Substitutions in a minibinder against a DUF4168 domain-containing protein

An asparagine ringed by binder side chains is the most distinctive residue of the site on this target, a DUF4168 domain-containing protein from Microcoleaceae. All structures and binding effects described here are computed, not measured.

Target sequence: MGGDGAIAQESATEPSEAPPAIEEPSATPPPLDASTIPSAKVSQFVQAYVQVLDLLEQRQGEVKAAASQLEAKQLEGEIEAQALDIIEGAGLTQQEYLQLLSLANVDPEFGERIANGLEEARETETGEE

Starting 85-residue minibinder: QSFLKILIKENRILHYKLFFRMMLKEVKKKGDEGISDKKYRKMYKQVFKKLRKGSSEVMEVLSDYIKNGDPEEALEKIMKILKED

Predicted starting complex, target first:
Amino acid sequence: MGGDGAIAQESATEPSEAPPAIEEPSATPPPLDASTIPSAKVSQFVQAYVQVLDLLEQRQGEVKAAASQLEAKQLEGEIEAQALDIIEGAGLTQQEYLQLLSLANVDPEFGERIANGLEEARETETGEE
Amino acid sequence: QSFLKILIKENRILHYKLFFRMMLKEVKKKGDEGISDKKYRKMYKQVFKKLRKGSSEVMEVLSDYIKNGDPEEALEKIMKILKED
């Protein structure tokens, strides 16, 4: 049983309309459609994604190397809070981030939009640390 | 089961999927036409499936590509992994 749909449809509270560009708040309409995701949301996701990726690379090893299960749990809580801060700082809710992440993984066209956004972000960094 | 575990898994999958896509674009840009578009799509599906299952072999090849930037070497190794599994 593939659980993809269950994760992407956590809360169907306000299906009032399926706006392609205007209303993209916490509402979770029918299956995500890459063409309806505004460019601003893609940019927000890319910004958050890069920072979350860096966070996980830095700290996931700490959880595996923790001296005790209690320490591992504490580290997981810290990392989780940091990830949420990053996501919210980029202008996304936790639910929106997960929906976009799932879409990027299953929809080739949206994945391409994310890849393009990453290329643009790397160009602005110009190889700085 | 928690948000963090989902985040770790799905972010990792996306990370390697995007770099595999970048790798394939570089190979195709160099004009190496030994691999049809249909075969690229098949490999992409197979790589995604292995990443979702947590294949350390695929992740190690892609991690090496990220470090050394050799797309042809990475592609050859991926094809070998897909052929054997």

The asparagine, target N105, adjoins a largely hydrophobic helical surface that includes Y49, Y97 and L101. Binder helix 1 lies along this surface, and helix 2 approaches near N105. Each design alters the template, meaning the best binder so far, and is compared with it.

1. R41K replaces a helix 2 arginine that has no stable contact with the target. Bearing this substitution, the binder is predicted to bind with unchanged strength, and the template is kept. The lysine also makes no lasting contact, and it preserves the charge.

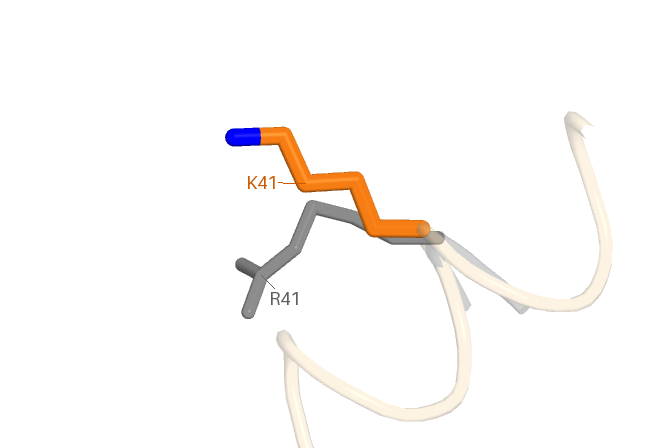
Binder substitution R41K, with the old side chain gray and the new one orange; target residues, otherwise blue, are too distant to be drawn. The close-ups each come from a single predicted structure, whose polar contacts are dashed; some don't hold up in repeat predictions, and the text doesn't count them.

2. I8T alters a helix 1 isoleucine that rests against target L56 and Q60. In models of the complex, the variant binds about as favorably as the template, which stays. The smaller threonine only grazes both residues, suggesting that this packing contributes little.

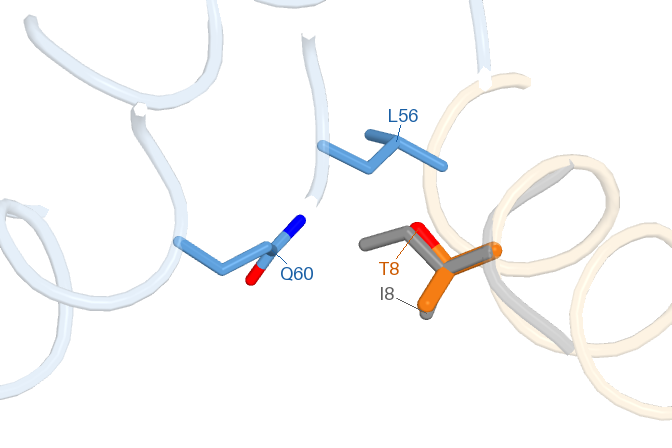
I8T beside target L56 and Q60.

3. L14W replaces a helix 1 leucine that sits among target F45, Y49, L101 and A104 and hydrogen-bonds through its backbone to N105. The variant shows a loss in predicted affinity and is dropped. No reliable bound arrangement emerges, so its contacts are unknown. The indole ring is probably too bulky for a pocket that accommodates leucine.

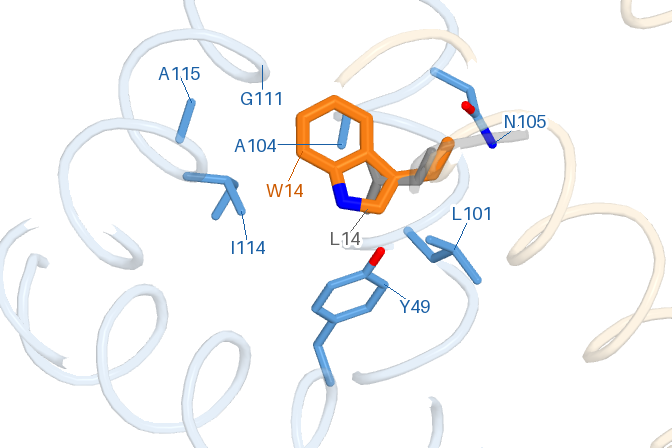
L14W with nearby target residues, including Y49, L101, A104 and N105.

4. N11Q lengthens a helix 1 asparagine that touches target Y49 and hydrogen-bonds to Y97. With this modification, computed affinity rises, and the design becomes the template. Glutamine keeps both interactions and adds packing against target V52, L56, Y97 and L101, while binder R21 gains contact with target A115. The extra methylene appears to fill hydrophobic space without sacrificing the amide's hydrogen bond.

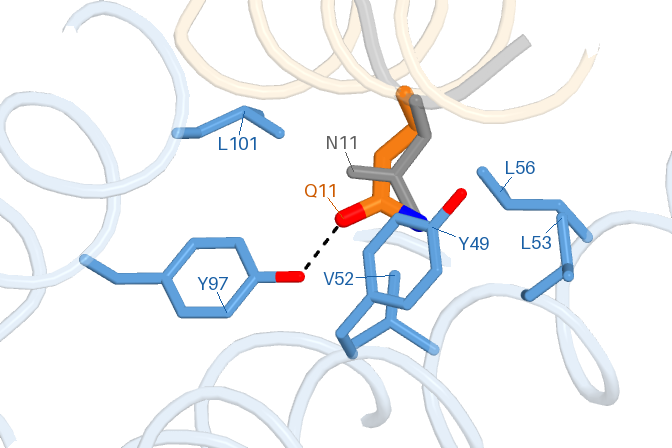
N11Q among target Y49, V52, L53, L56, Y97 and L101.

5. L4N changes a leucine, early in helix 1, that lies against target E76 and E80. Bearing this substitution, the binder is predicted to bind far less strongly, and L4 is retained. The variant cannot be placed on the target with confidence. Leucine may cover the nonpolar stems of the glutamates in a way that a polar amide cannot.

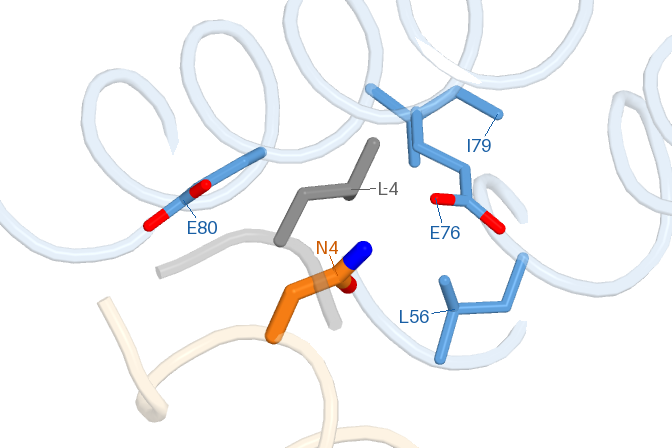
L4N near target L56, E76, I79 and E80.

6. H15K replaces a helix 1 histidine that contacts target L53 and makes a backbone hydrogen bond to Y49. In the modelled complex, the variant binds far more favorably than the template and takes its place. Lysine preserves these contacts and adds a salt bridge to target E57. Binder Q11 also gains a backbone hydrogen bond to target Y49, though it loses its packing against Y97. The likely source of the gain is a flexible side chain long enough to cross L53 and bring a positive charge to E57.

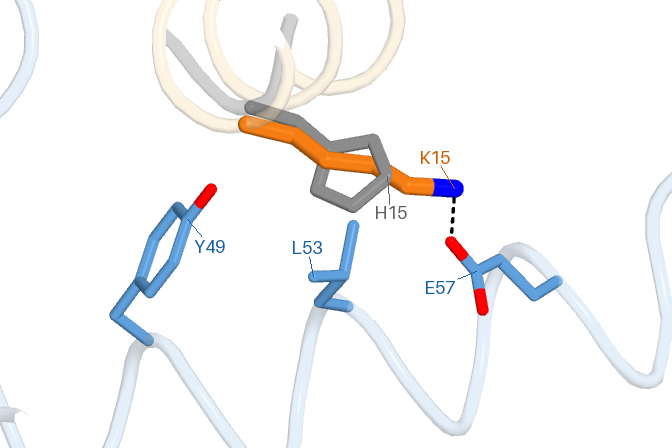
H15K with target Y49, L53 and E57.

7. K45V replaces a helix 2 lysine that lacks a persistent target contact. The variant shows essentially no change in predicted affinity and is not adopted. Valine is equally unengaged, which probably explains why removing the charge matters little.

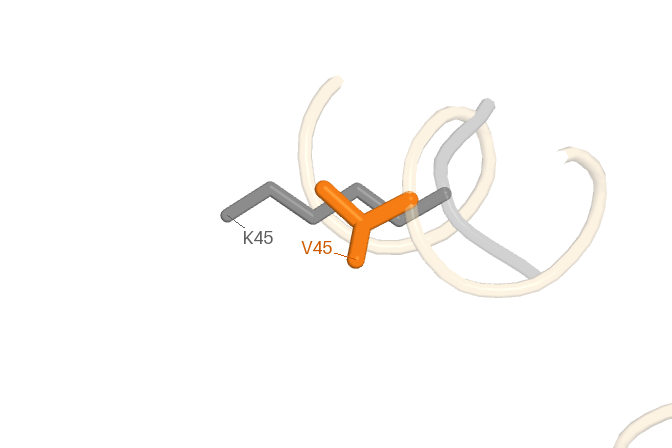
K45V, with no target residue near enough to be drawn.

8. E10H alters a helix 1 glutamate that lies against target L101 and hydrogen-bonds to N105 through both side chain and backbone. With this modification, computed affinity falls sharply, and the template stands. Histidine keeps the L101 contact and the backbone bond but loses the side-chain bond, and binder K17 loses its bond to the backbone of target A104. The rigid ring seems unable to place a polar atom where N105 needs it.

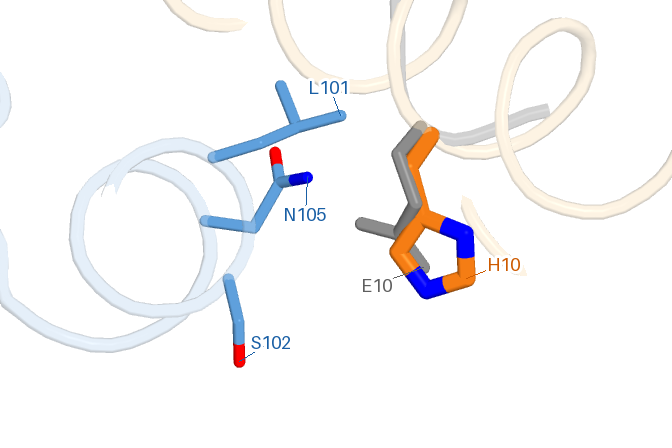
E10H beside target L101, S102 and N105.

9. E10Q/K25R changes the same glutamate together with a helix 1 lysine that forms a salt bridge with target E119. Bearing both substitutions, the binder is expected to bind less strongly, and the pair is set aside. Q10 retains the L101 contact and the side-chain bond to target N105 but lacks the backbone bond, while R25 pairs with target E112 instead of E119. Either change could account for the loss.

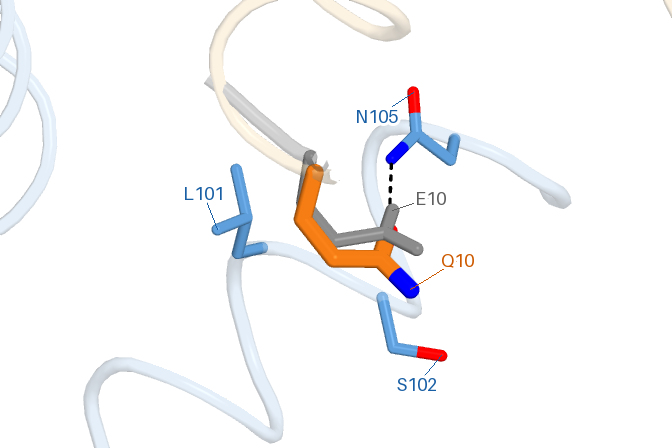
E10Q with target L101, S102 and N105.

10. F3S removes a phenylalanine at the start of helix 1 that nestles against target E80, L84, Q94 and L98. In models of the complex, the variant binds less favorably than the template and is discarded. Serine makes a hydrogen bond to E80, which apparently does not repay the loss of the ring's broad nonpolar contact.

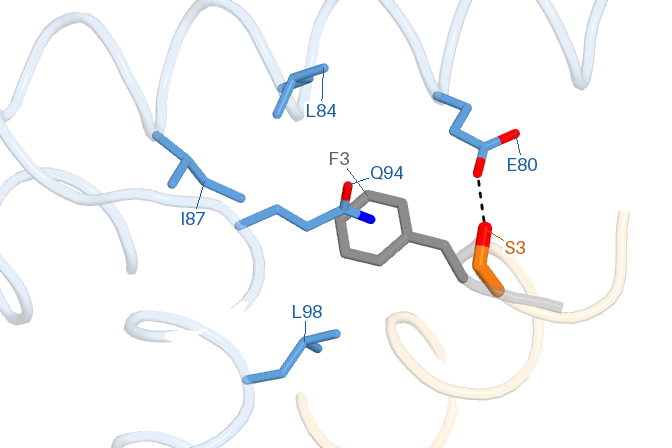
F3S among target E80, L84, I87, Q94 and L98.

11. I13R replaces a helix 1 isoleucine that presses against target N105. The variant shows a large loss in predicted affinity, so I13 stays. Arginine only brushes N105, and binder K17 again loses its bond to the backbone of target A104. The branched hydrophobic side chain may hold N105 in place and shield its hydrogen bonds from water.

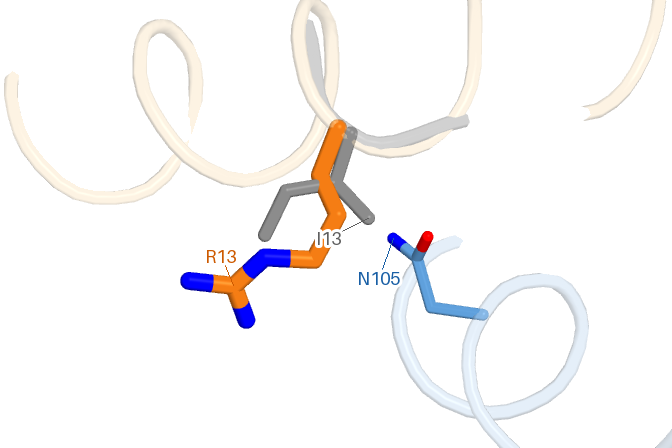
I13R next to target N105.

12. E10Q/I13T alters both the glutamate that hydrogen-bonds to target N105 and the isoleucine that flanks it. With these modifications, computed affinity falls steeply, and the template is unchanged. Q10 keeps the L101 contact and the backbone bond but lacks the side-chain bond, and T13 scarcely reaches N105. Binder K17, R21 and F48 also lose interactions with target A104, E119 and N105, respectively. The result fits a need for hydrophobic bulk at position 13, although the two effects cannot be separated.

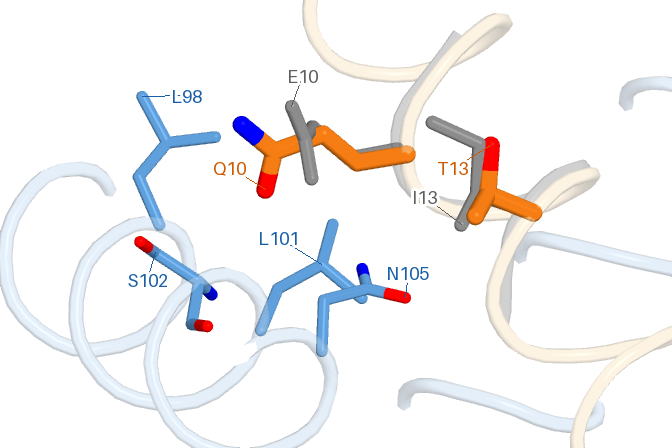
E10Q/I13T with target L98, L101, S102 and N105.

13. K17H replaces a helix 1 lysine that hydrogen-bonds to the backbone of target A104 and N105. Bearing this substitution, the binder is predicted to bind less strongly and is not carried forward. Histidine loses those bonds and hardly meets N105, and the salt bridge from binder R21 to target E119 disappears. Binder Y44 gains a bond to the target A104 backbone and contact with P108, but this seems not to offset the loosened hold on N105.

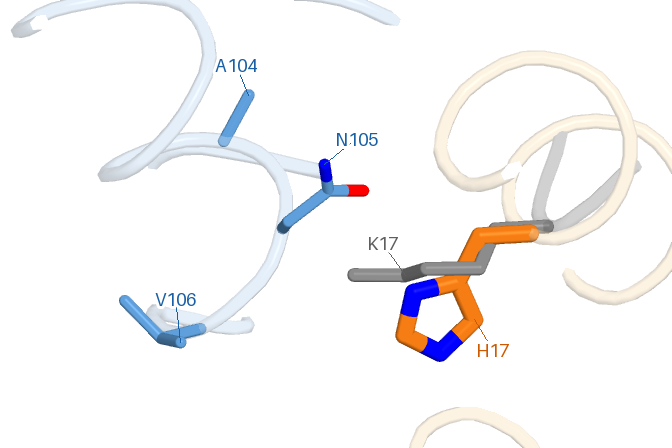
K17H near target A104, N105 and V106.

14. E10Q/K17L changes the glutamate bonded to target N105 and the lysine bonded to the backbone of A104 and N105. In the modelled complex, the variant binds more favorably and becomes the template. Q10 now keeps both hydrogen bonds to N105 along with the L101 contact, and L17 settles against N105. On helix 2, binder R41 and Y44 meet target P108, and Y44 bonds to the A104 backbone. Leucine may supply packing that histidine did not, while Y44 takes over a bond formerly made by lysine. Neither substitution is tested alone, however, so the gain belongs to the pair.

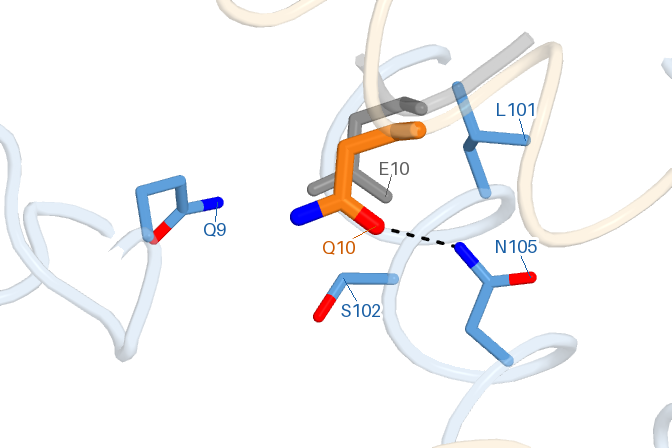
E10Q, with the old binder laid onto the new pose, near target Q9, L101, S102 and N105.

15. I8R replaces the helix 1 isoleucine that touches target L56 in this template. The variant shows no appreciable change in predicted affinity, and I8 is kept. Arginine maintains the L56 contact, probably through its aliphatic stem. Together with I8T, this points to a tolerant position.

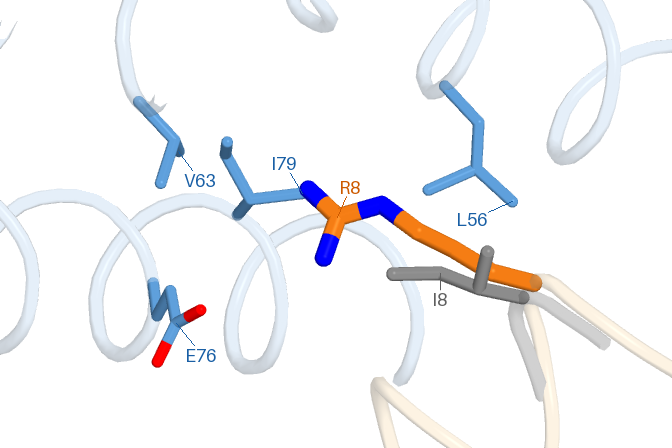
I8R with target L56, V63, E76 and I79.

16. K25R/R41K alters a helix 1 lysine, now without a stable target contact, and the helix 2 arginine resting on target P108. With these modifications, computed affinity holds steady, and the template remains. R25 forms a salt bridge with target E112, while K41 touches P108 and E109 and pairs with the latter. These ion pairs may be too exposed to water to give a net benefit.

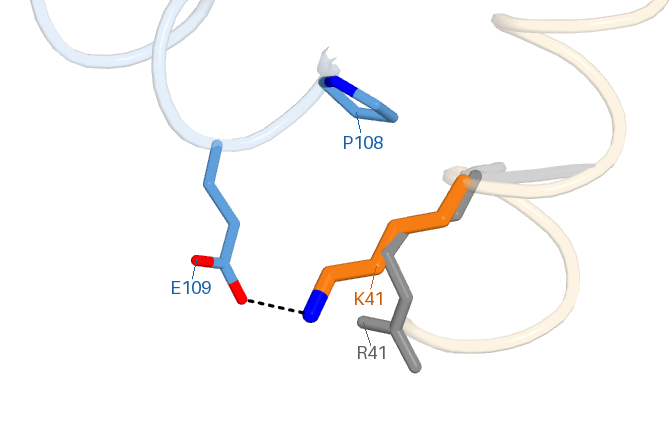
R41K beside target P108 and E109.

17. F48G removes a helix 2 phenylalanine that covers target N105 and V106. Bearing this substitution, the binder is predicted to bind with about the same strength, and the template is retained. Glycine makes only marginal contact with N105, but binder Y44 reaches target D107 and binder R52 hydrogen-bonds to the N105 backbone. These new contacts may compensate for the missing ring.

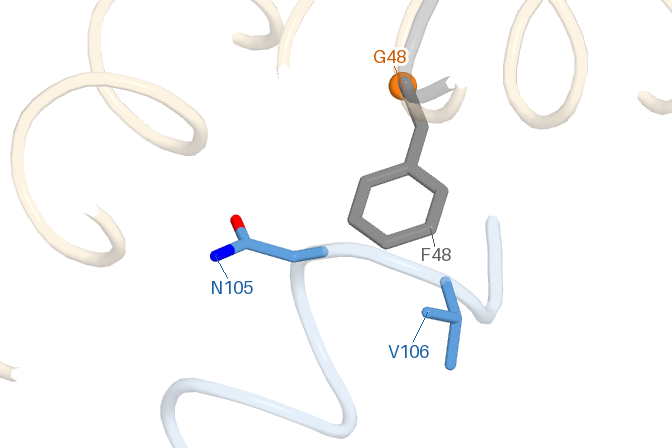
F48G with target N105 and V106.

18. V58L enlarges a helix 3 valine that makes no lasting contact with the target. In models of the complex, the variant binds about as favorably as the template and is not adopted. Leucine likewise stays off the interface, consistent with the neutral result.

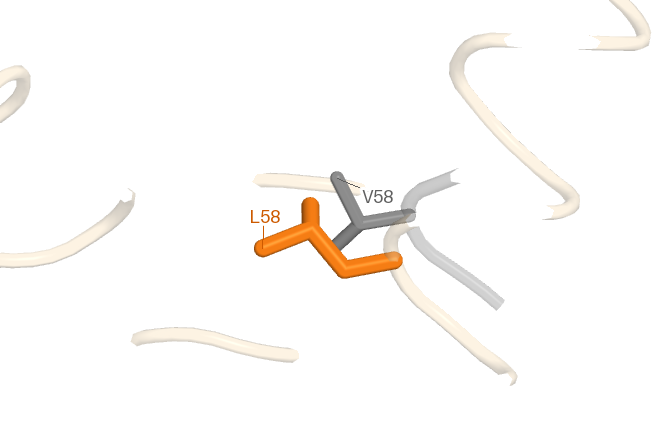
V58L, with no target residue close enough to appear.

The best design overall is design 14, which carries E10Q/N11Q/H15K/K17L relative to the starting binder. It is predicted to bind far more strongly than that binder, and its interface is modelled with confidence.

Final sequence: QSFLKILIKQQRILKYLLFFRMMLKEVKKKGDEGISDKKYRKMYKQVFKKLRKGSSEVMEVLSDYIKNGDPEEALEKIMKILKED

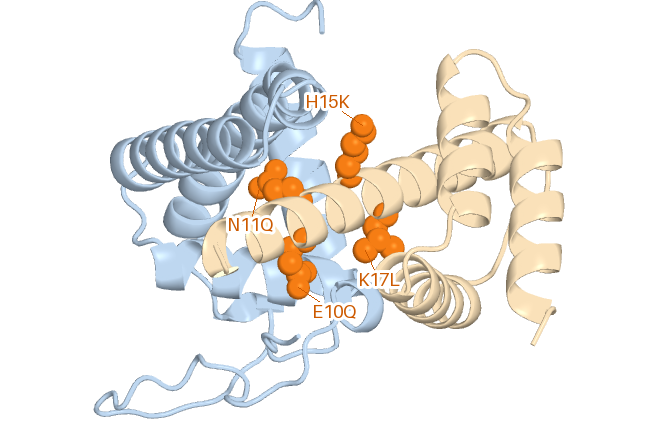
The whole final complex, with the target pale blue, the binder pale orange and the side chains that differ from the start as orange spheres.

For this target, the predictions favor an interface carried by binder helix 1. Its nonpolar anchors are phenylalanine at position 3 and leucines at 4 and 14; L7 and L18 also contact the target but are untested. Glutamine at 11 suits the space between target Y49, V52, L56 and L101 while bonding to Y97, and lysine at 15 reaches target E57. Around target N105, the models favor a residue at 10 that keeps both side-chain and backbone hydrogen bonds, isoleucine at 13, and close contact from 17, best achieved here by L17 combined with Q10.

The predictions disfavor small polar residues at 3 or 4, tryptophan at 14, histidine at 10 or 17, and arginine or possibly threonine at 13. Positions 8, 41, 45, 48 and 58 tolerate the substitutions tried, and added salt bridges at the edge of the site bring no predicted gain.